Engineer: A phenylalanine sits on a loop of our target, a type 11 methyltransferase from Tetraselmis sp. GSL018, and a 64-residue minibinder is modelled around it.

The target sequence is: MLLANVTTEDICYDLGCNDGRYCICAAKEYGARAVGIEILPEAASKAQRAVMDEGVGHLVQILEGDLMETSVAEASVVFIYLLPRGMGEVAAKLERELQPGARVVTYLFSLPGHNPVKEIVVPVGRSSREESSFNKLRLYVMP

The starting binder is: SKFERMRKKILRELNRLINKVIGLFEEIGNDPKLSNDPKMQKIDDILVVILVILMGIFAIVANL

How do they meet?

Analyst: That residue is the target's Phe134, and binder helices 1 and 3 both touch it. They also cover the target's stretch from Val124 to Ser133, its loop around Phe109, and another loop from Leu83 to Arg85. Every residue we discuss numbered above 64 is the target's, and the rest are the binder's. All the structures and changes in binding here are computed, and none is measured.

Engineer: How does the binder swap Phe58Tyr affect the thermodynamic favourability of binding?

Analyst: It is predicted to go down. The ring still lies among the target's Val124, Ser127, Glu131, Ser132 and Phe134, and tyrosine adds hydrogen bonds to the backbone of Glu131 and Ser132. Elsewhere, the backbones of binder Ser35 and Met40 lose their bonds to Arg85. Burying a hydroxyl may cost more than its new bonds repay.

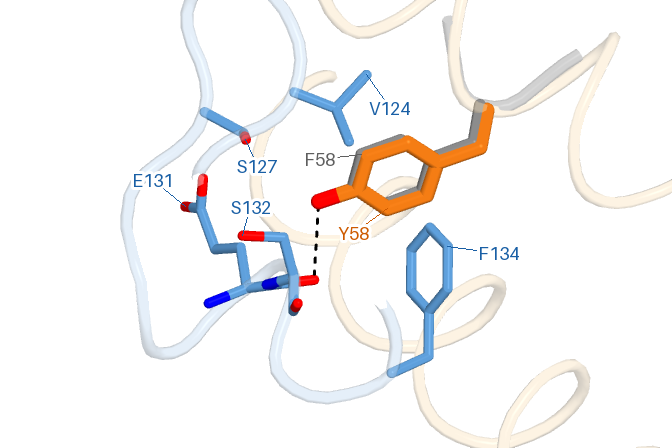
Phe58Tyr, with the old side chain in gray, the new one in orange, and target Val124, Ser127, Glu131, Ser132 and Phe134 in blue. Throughout, dashed lines are the polar contacts of just the one model drawn; the discussion ignores those that don't recur across predictions.

Engineer: So the starting design remains the incumbent, our best so far. Would trading it for Asn15Gln improve our hit?

Analyst: No, that is a predicted setback. Asn15 hydrogen-bonds to the target's Ser133 side chain and the backbone of Ser133 and Phe134. Glutamine keeps the side-chain bond, but its backbone partners become Glu130 and Ser132, while binder Leu11 and Asn19 lose their packing. The extra methylene probably carries the amide past its best position.

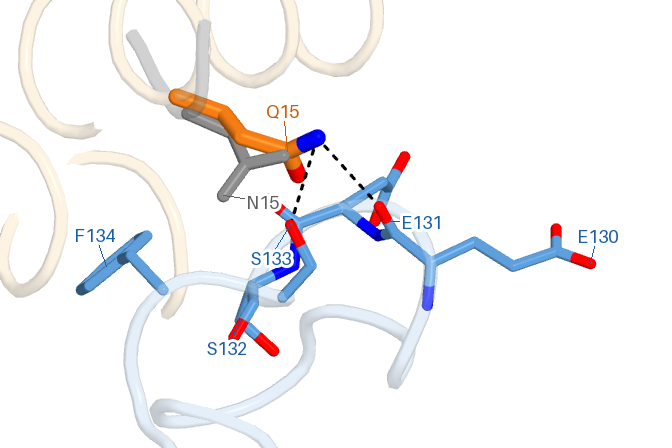
Asn15Gln beside the target stretch from Glu130 to Phe134.

Engineer: Good or bad for binding: Glu4Asp?

Analyst: Neither, as modelled. The shorter acid loses the salt bridge to target Arg126, and binder Arg7 loses its bond to that residue's backbone. These links seem to contribute little.

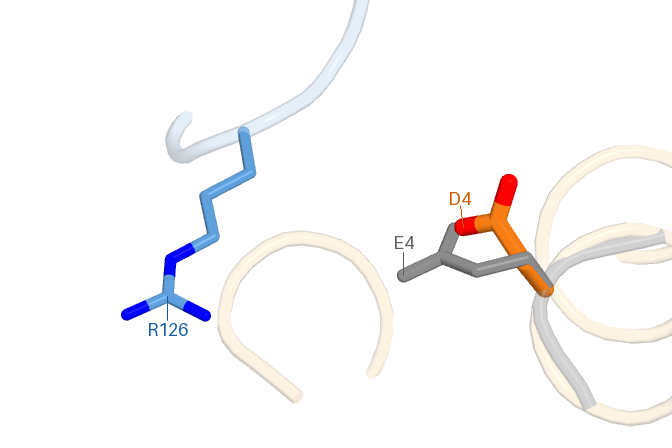
Glu4Asp with target Arg126.

Engineer: What does Ile18Val do to the favourability of binding?

Analyst: It is predicted to be about unchanged. Valine rests against target Phe134 as isoleucine does, so a slightly smaller branched side chain appears sufficient. A tie leaves the incumbent in place.

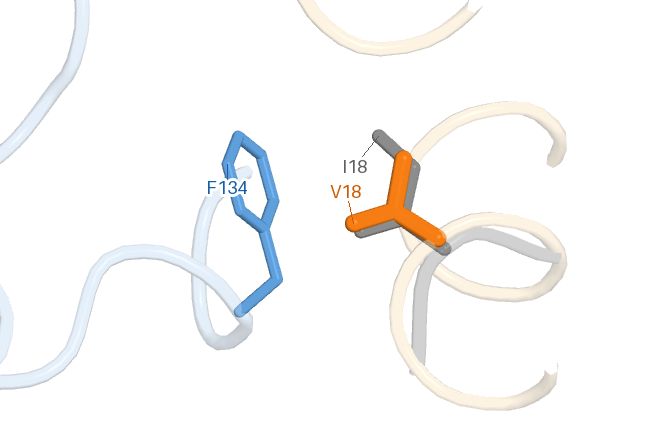
Ile18Val next to target Phe134.

Engineer: Would Ala62Trp improve on the incumbent?

Analyst: No, the prediction is a large setback. Alanine touches target Val124, and its backbone bonds to the backbone of Arg126. With tryptophan the binder cannot be placed reliably, so there are no new contacts to interpret. A plausible reason is that the chains approach too closely here to admit an indole.

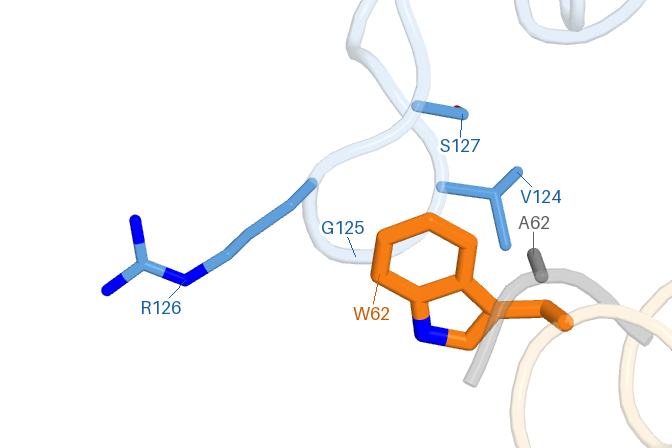
Ala62Trp with target Val124, Gly125, Arg126 and Ser127.

Engineer: Is Asn19Lys good or bad for binding?

Analyst: Neither, by the prediction. Lysine preserves both the hydrogen bond to target Ser133 and the contact with Phe134. Its polar tip and aliphatic stem can apparently do the same job as asparagine.

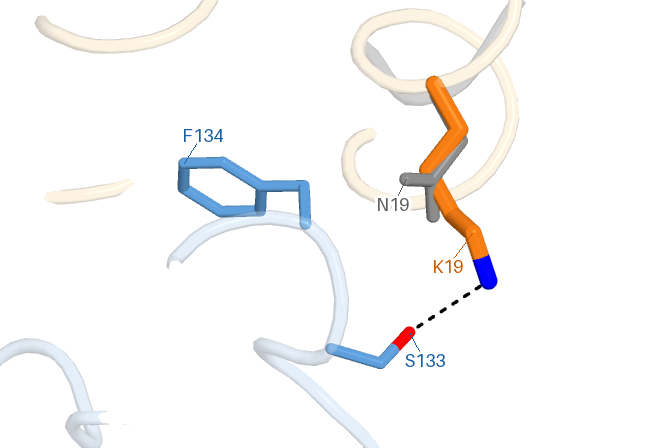
Asn19Lys beside target Ser133 and Phe134.

Engineer: How does binding respond to Ser35Asn?

Analyst: Its computed favourability is essentially unaffected. The backbone bond from this helix 2 position to target Arg85 fades to a glancing contact, while binder Glu26 gains contact with Pro84. That bond looks dispensable.

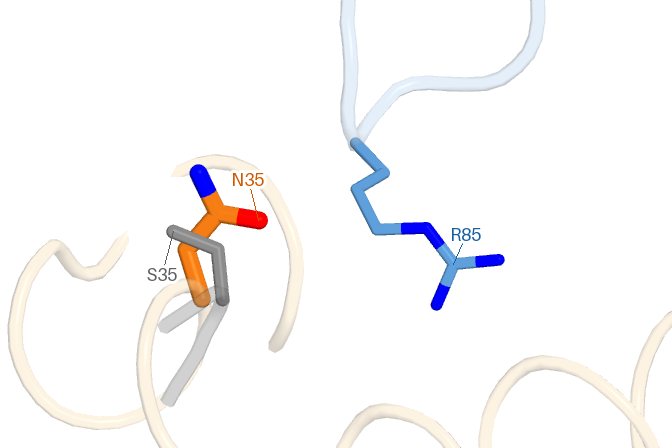
Ser35Asn with target Arg85.

Engineer: Would Glu4Ile give us a better hit?

Analyst: No, it is a predicted lateral change. Isoleucine cannot form the salt bridge to target Arg126 and finds no lasting contact of its own. An acid and a hydrophobe have now both dropped that bridge without penalty, perhaps because water competes well for such a peripheral charge pair.

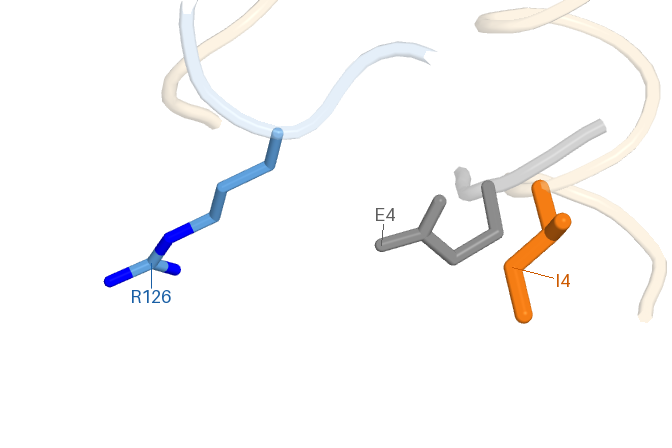
Glu4Ile with target Arg126.

Engineer: Good or bad for binding: Ile18Tyr?

Analyst: Bad, in the prediction. Tyrosine still meets target Phe134, but binder Met55 loses Leu108 and Ala62 loses Val124, despite new contacts for Asn15 and Glu26. Since valine is tolerated here, I infer that the bulky ring nudges helix 3 off its seat.

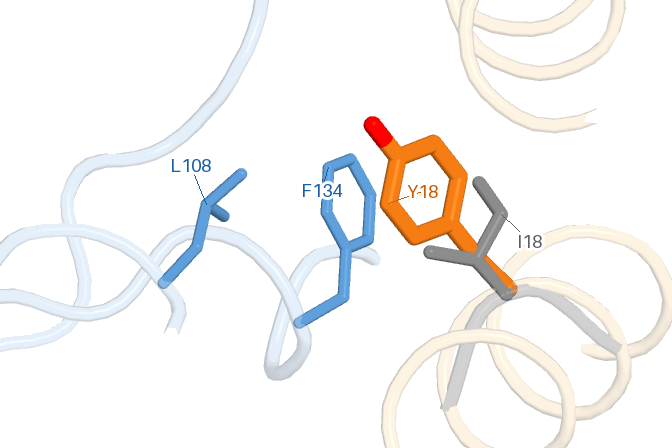
Ile18Tyr with target Leu108 and Phe134.

Engineer: What happens to the favourability of binding with Asn15Phe?

Analyst: It is expected to fall. The ring lies against target Glu131, Ser133 and Phe134, but all of asparagine's hydrogen bonds vanish. Binder Asn19 also lets go of Ser133 and Phe134, and Leu11 of Glu131. Together with the glutamine step, this suggests that the position needs a polar group at a particular reach.

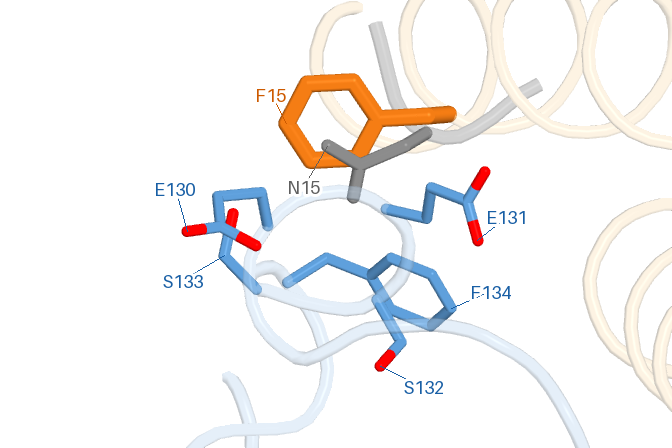
Asn15Phe beside target residues Glu130 through Phe134.

Engineer: Would replacing the incumbent with Met55Tyr help?

Analyst: No, it is modelled as a sideways move. Methionine touches target Leu108 and Phe134, whereas tyrosine keeps only Phe134. Binder Ala62 also loses Val124, and Met40 its bond to Arg85. The contacts don't explain why these losses cost so little.

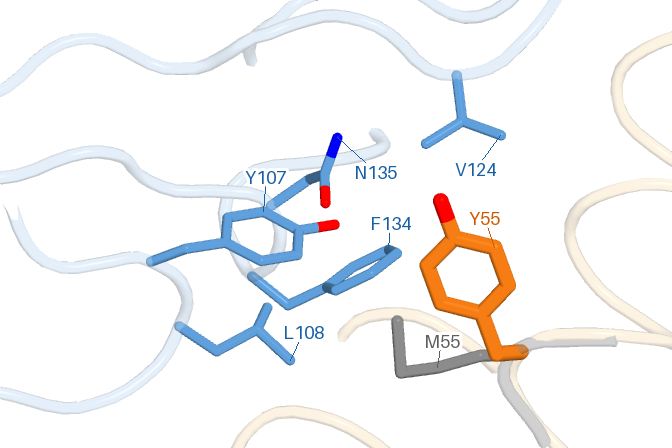
Met55Tyr among target Tyr107, Leu108, Val124, Phe134 and Asn135.

Engineer: Is Ala62Leu good or bad?

Analyst: Bad for predicted binding. Leucine touches more of the target, reaching Gly125 and Ser127 as well as Val124, but the bond between its backbone and that of Arg126 is gone. Binder Arg7, Leu11 and Met55 lose contacts too. As with tryptophan, added bulk probably holds the main chains apart.

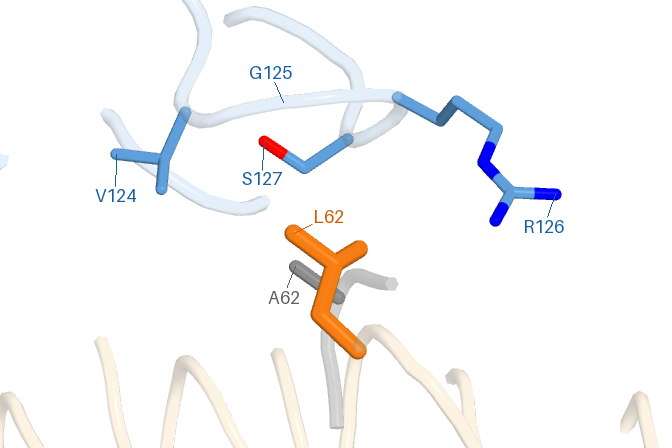
Ala62Leu beside the target loop from Val124 to Ser127.

Engineer: How is the favourability of binding affected by Gly23Ser?

Analyst: It stays about level in the prediction. Neither glycine nor serine makes a sustained contact with the target from this spot on helix 1, which fits the result.

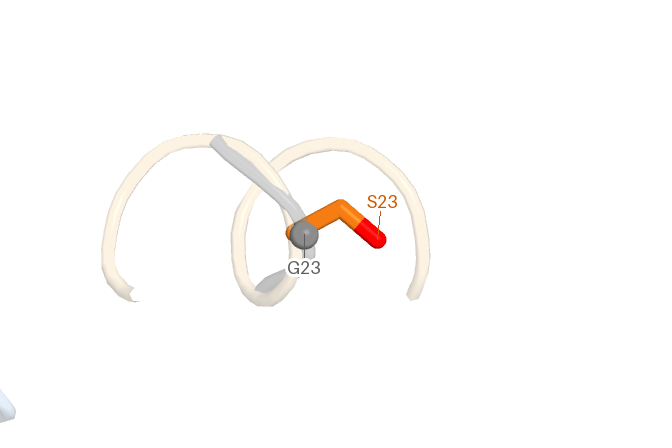
Gly23Ser, with no target residue near enough to be drawn.

Engineer: Would Ala59Glu improve our hit?

Analyst: Yes, it is a predicted improvement, and it becomes the incumbent. Alanine only grazes target Val124, while glutamate settles against it, presumably using its methylenes. Farther along the interface, binder Asp45 gains a salt bridge to Arg85 as the backbones of Ser35 and Met40 release it. The gain could come from the local packing, that rearrangement or both. Glu59 shows no salt bridge itself, so its charge cannot be given the credit.

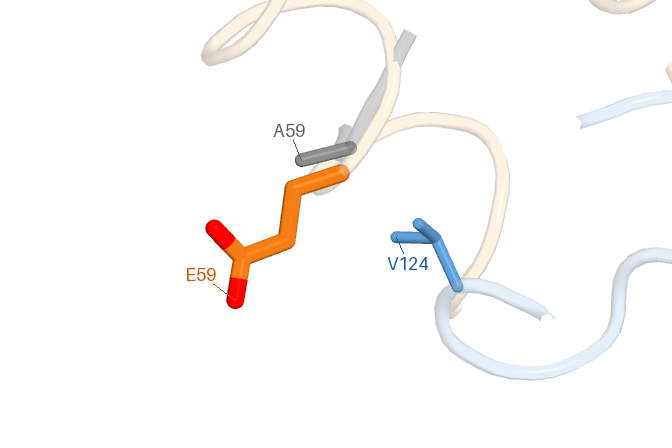
Ala59Glu next to target Val124.

Engineer: With Glu59 carried forward, is Phe25Met good or bad for binding?

Analyst: Good, and the predicted gain is large. Phenylalanine touches target Leu83, Pro84 and Phe109, and methionine gives up Leu83. Around it, however, binder Leu51 now reaches Phe109, Asn30 meets Pro112, and the backbone of Gln41 bonds to Arg85. A slimmer, flexible hydrophobe may let both helices settle more snugly. The incumbent is now Ala59Glu/Phe25Met.

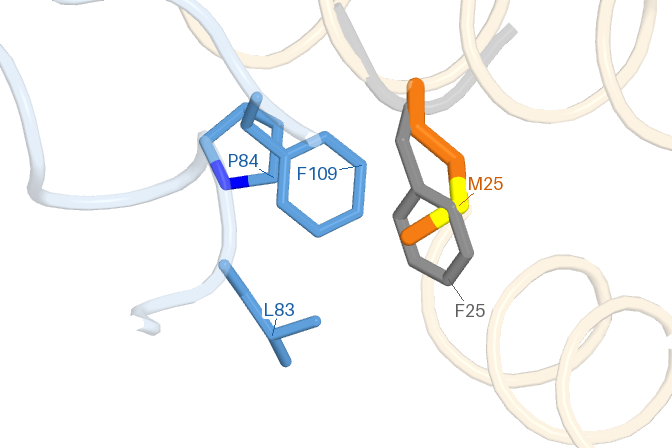
Phe25Met with target Leu83, Pro84 and Phe109.

Engineer: On that background, what does Gln41Ala do to the favourability of binding?

Analyst: It is computed to be much the same. The backbone bond to target Arg85 gives way to a faint contact, which suggests that this bond is not the main source of the previous step's gain. Gln41 stays.

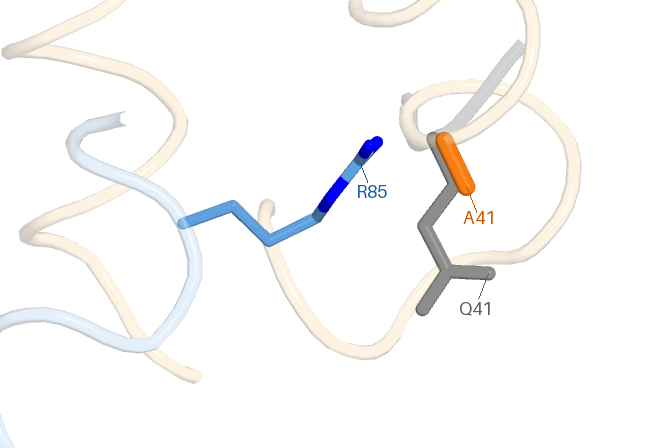
Gln41Ala with target Arg85.

Engineer: Would adding Asn63Met improve the incumbent?

Analyst: No, the prediction is a lateral change. Either side chain merely brushes target Gly125 and Arg126, so a hydrophobe at this end of helix 3 seems to find nothing to bury against.

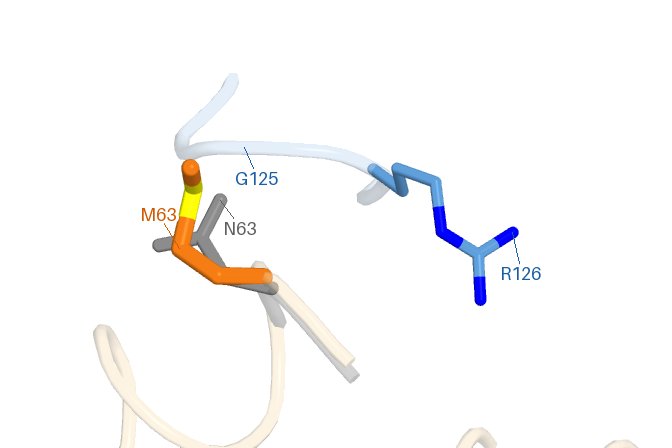
Asn63Met beside target Gly125 and Arg126.

Engineer: Where does that leave the design?

Analyst: The best overall is Ala59Glu/Phe25Met. It is predicted to bind far better than the start, and its interface is modelled with confidence.

Its sequence is: SKFERMRKKILRELNRLINKVIGLMEEIGNDPKLSNDPKMQKIDDILVVILVILMGIFEIVANL

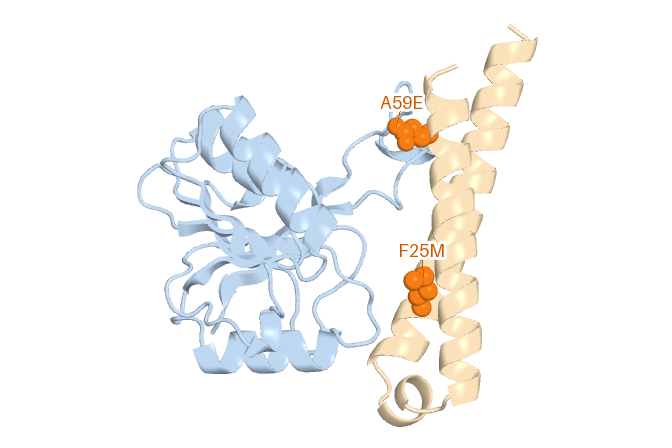
The whole final complex, with the target in pale blue, the binder in pale orange, and the Met25 and Glu59 side chains as orange spheres.

Engineer: What does this target want from a binder?

Analyst: Around the target's Phe134, the predictions favour a short amide at binder position 15 to bond with the loop backbone, phenylalanine over tyrosine at 58, and a compact branched hydrophobe at 18. Along Val124 and Arg126, they favour a small residue at 62, which lets the backbones pair, and the longer reach of glutamate over alanine at 59. At Pro84 and Phe109, they strongly favour methionine over phenylalanine at 25.

In the final model, binder Ile22, Glu26 and Leu51 also cover Phe109, and Asp44 and Asp45 pair with Arg85, though no swap tests them. Positions 4, 19, 23, 35, 41, 55 and 63 tolerate the swaps tried, without benefit. The predictions argue against bulk at 62, tyrosine at 18 or 58, and a longer or aromatic side chain at 15. They favour side chains that let the whole interface fit, even when those side chains touch less of the target themselves.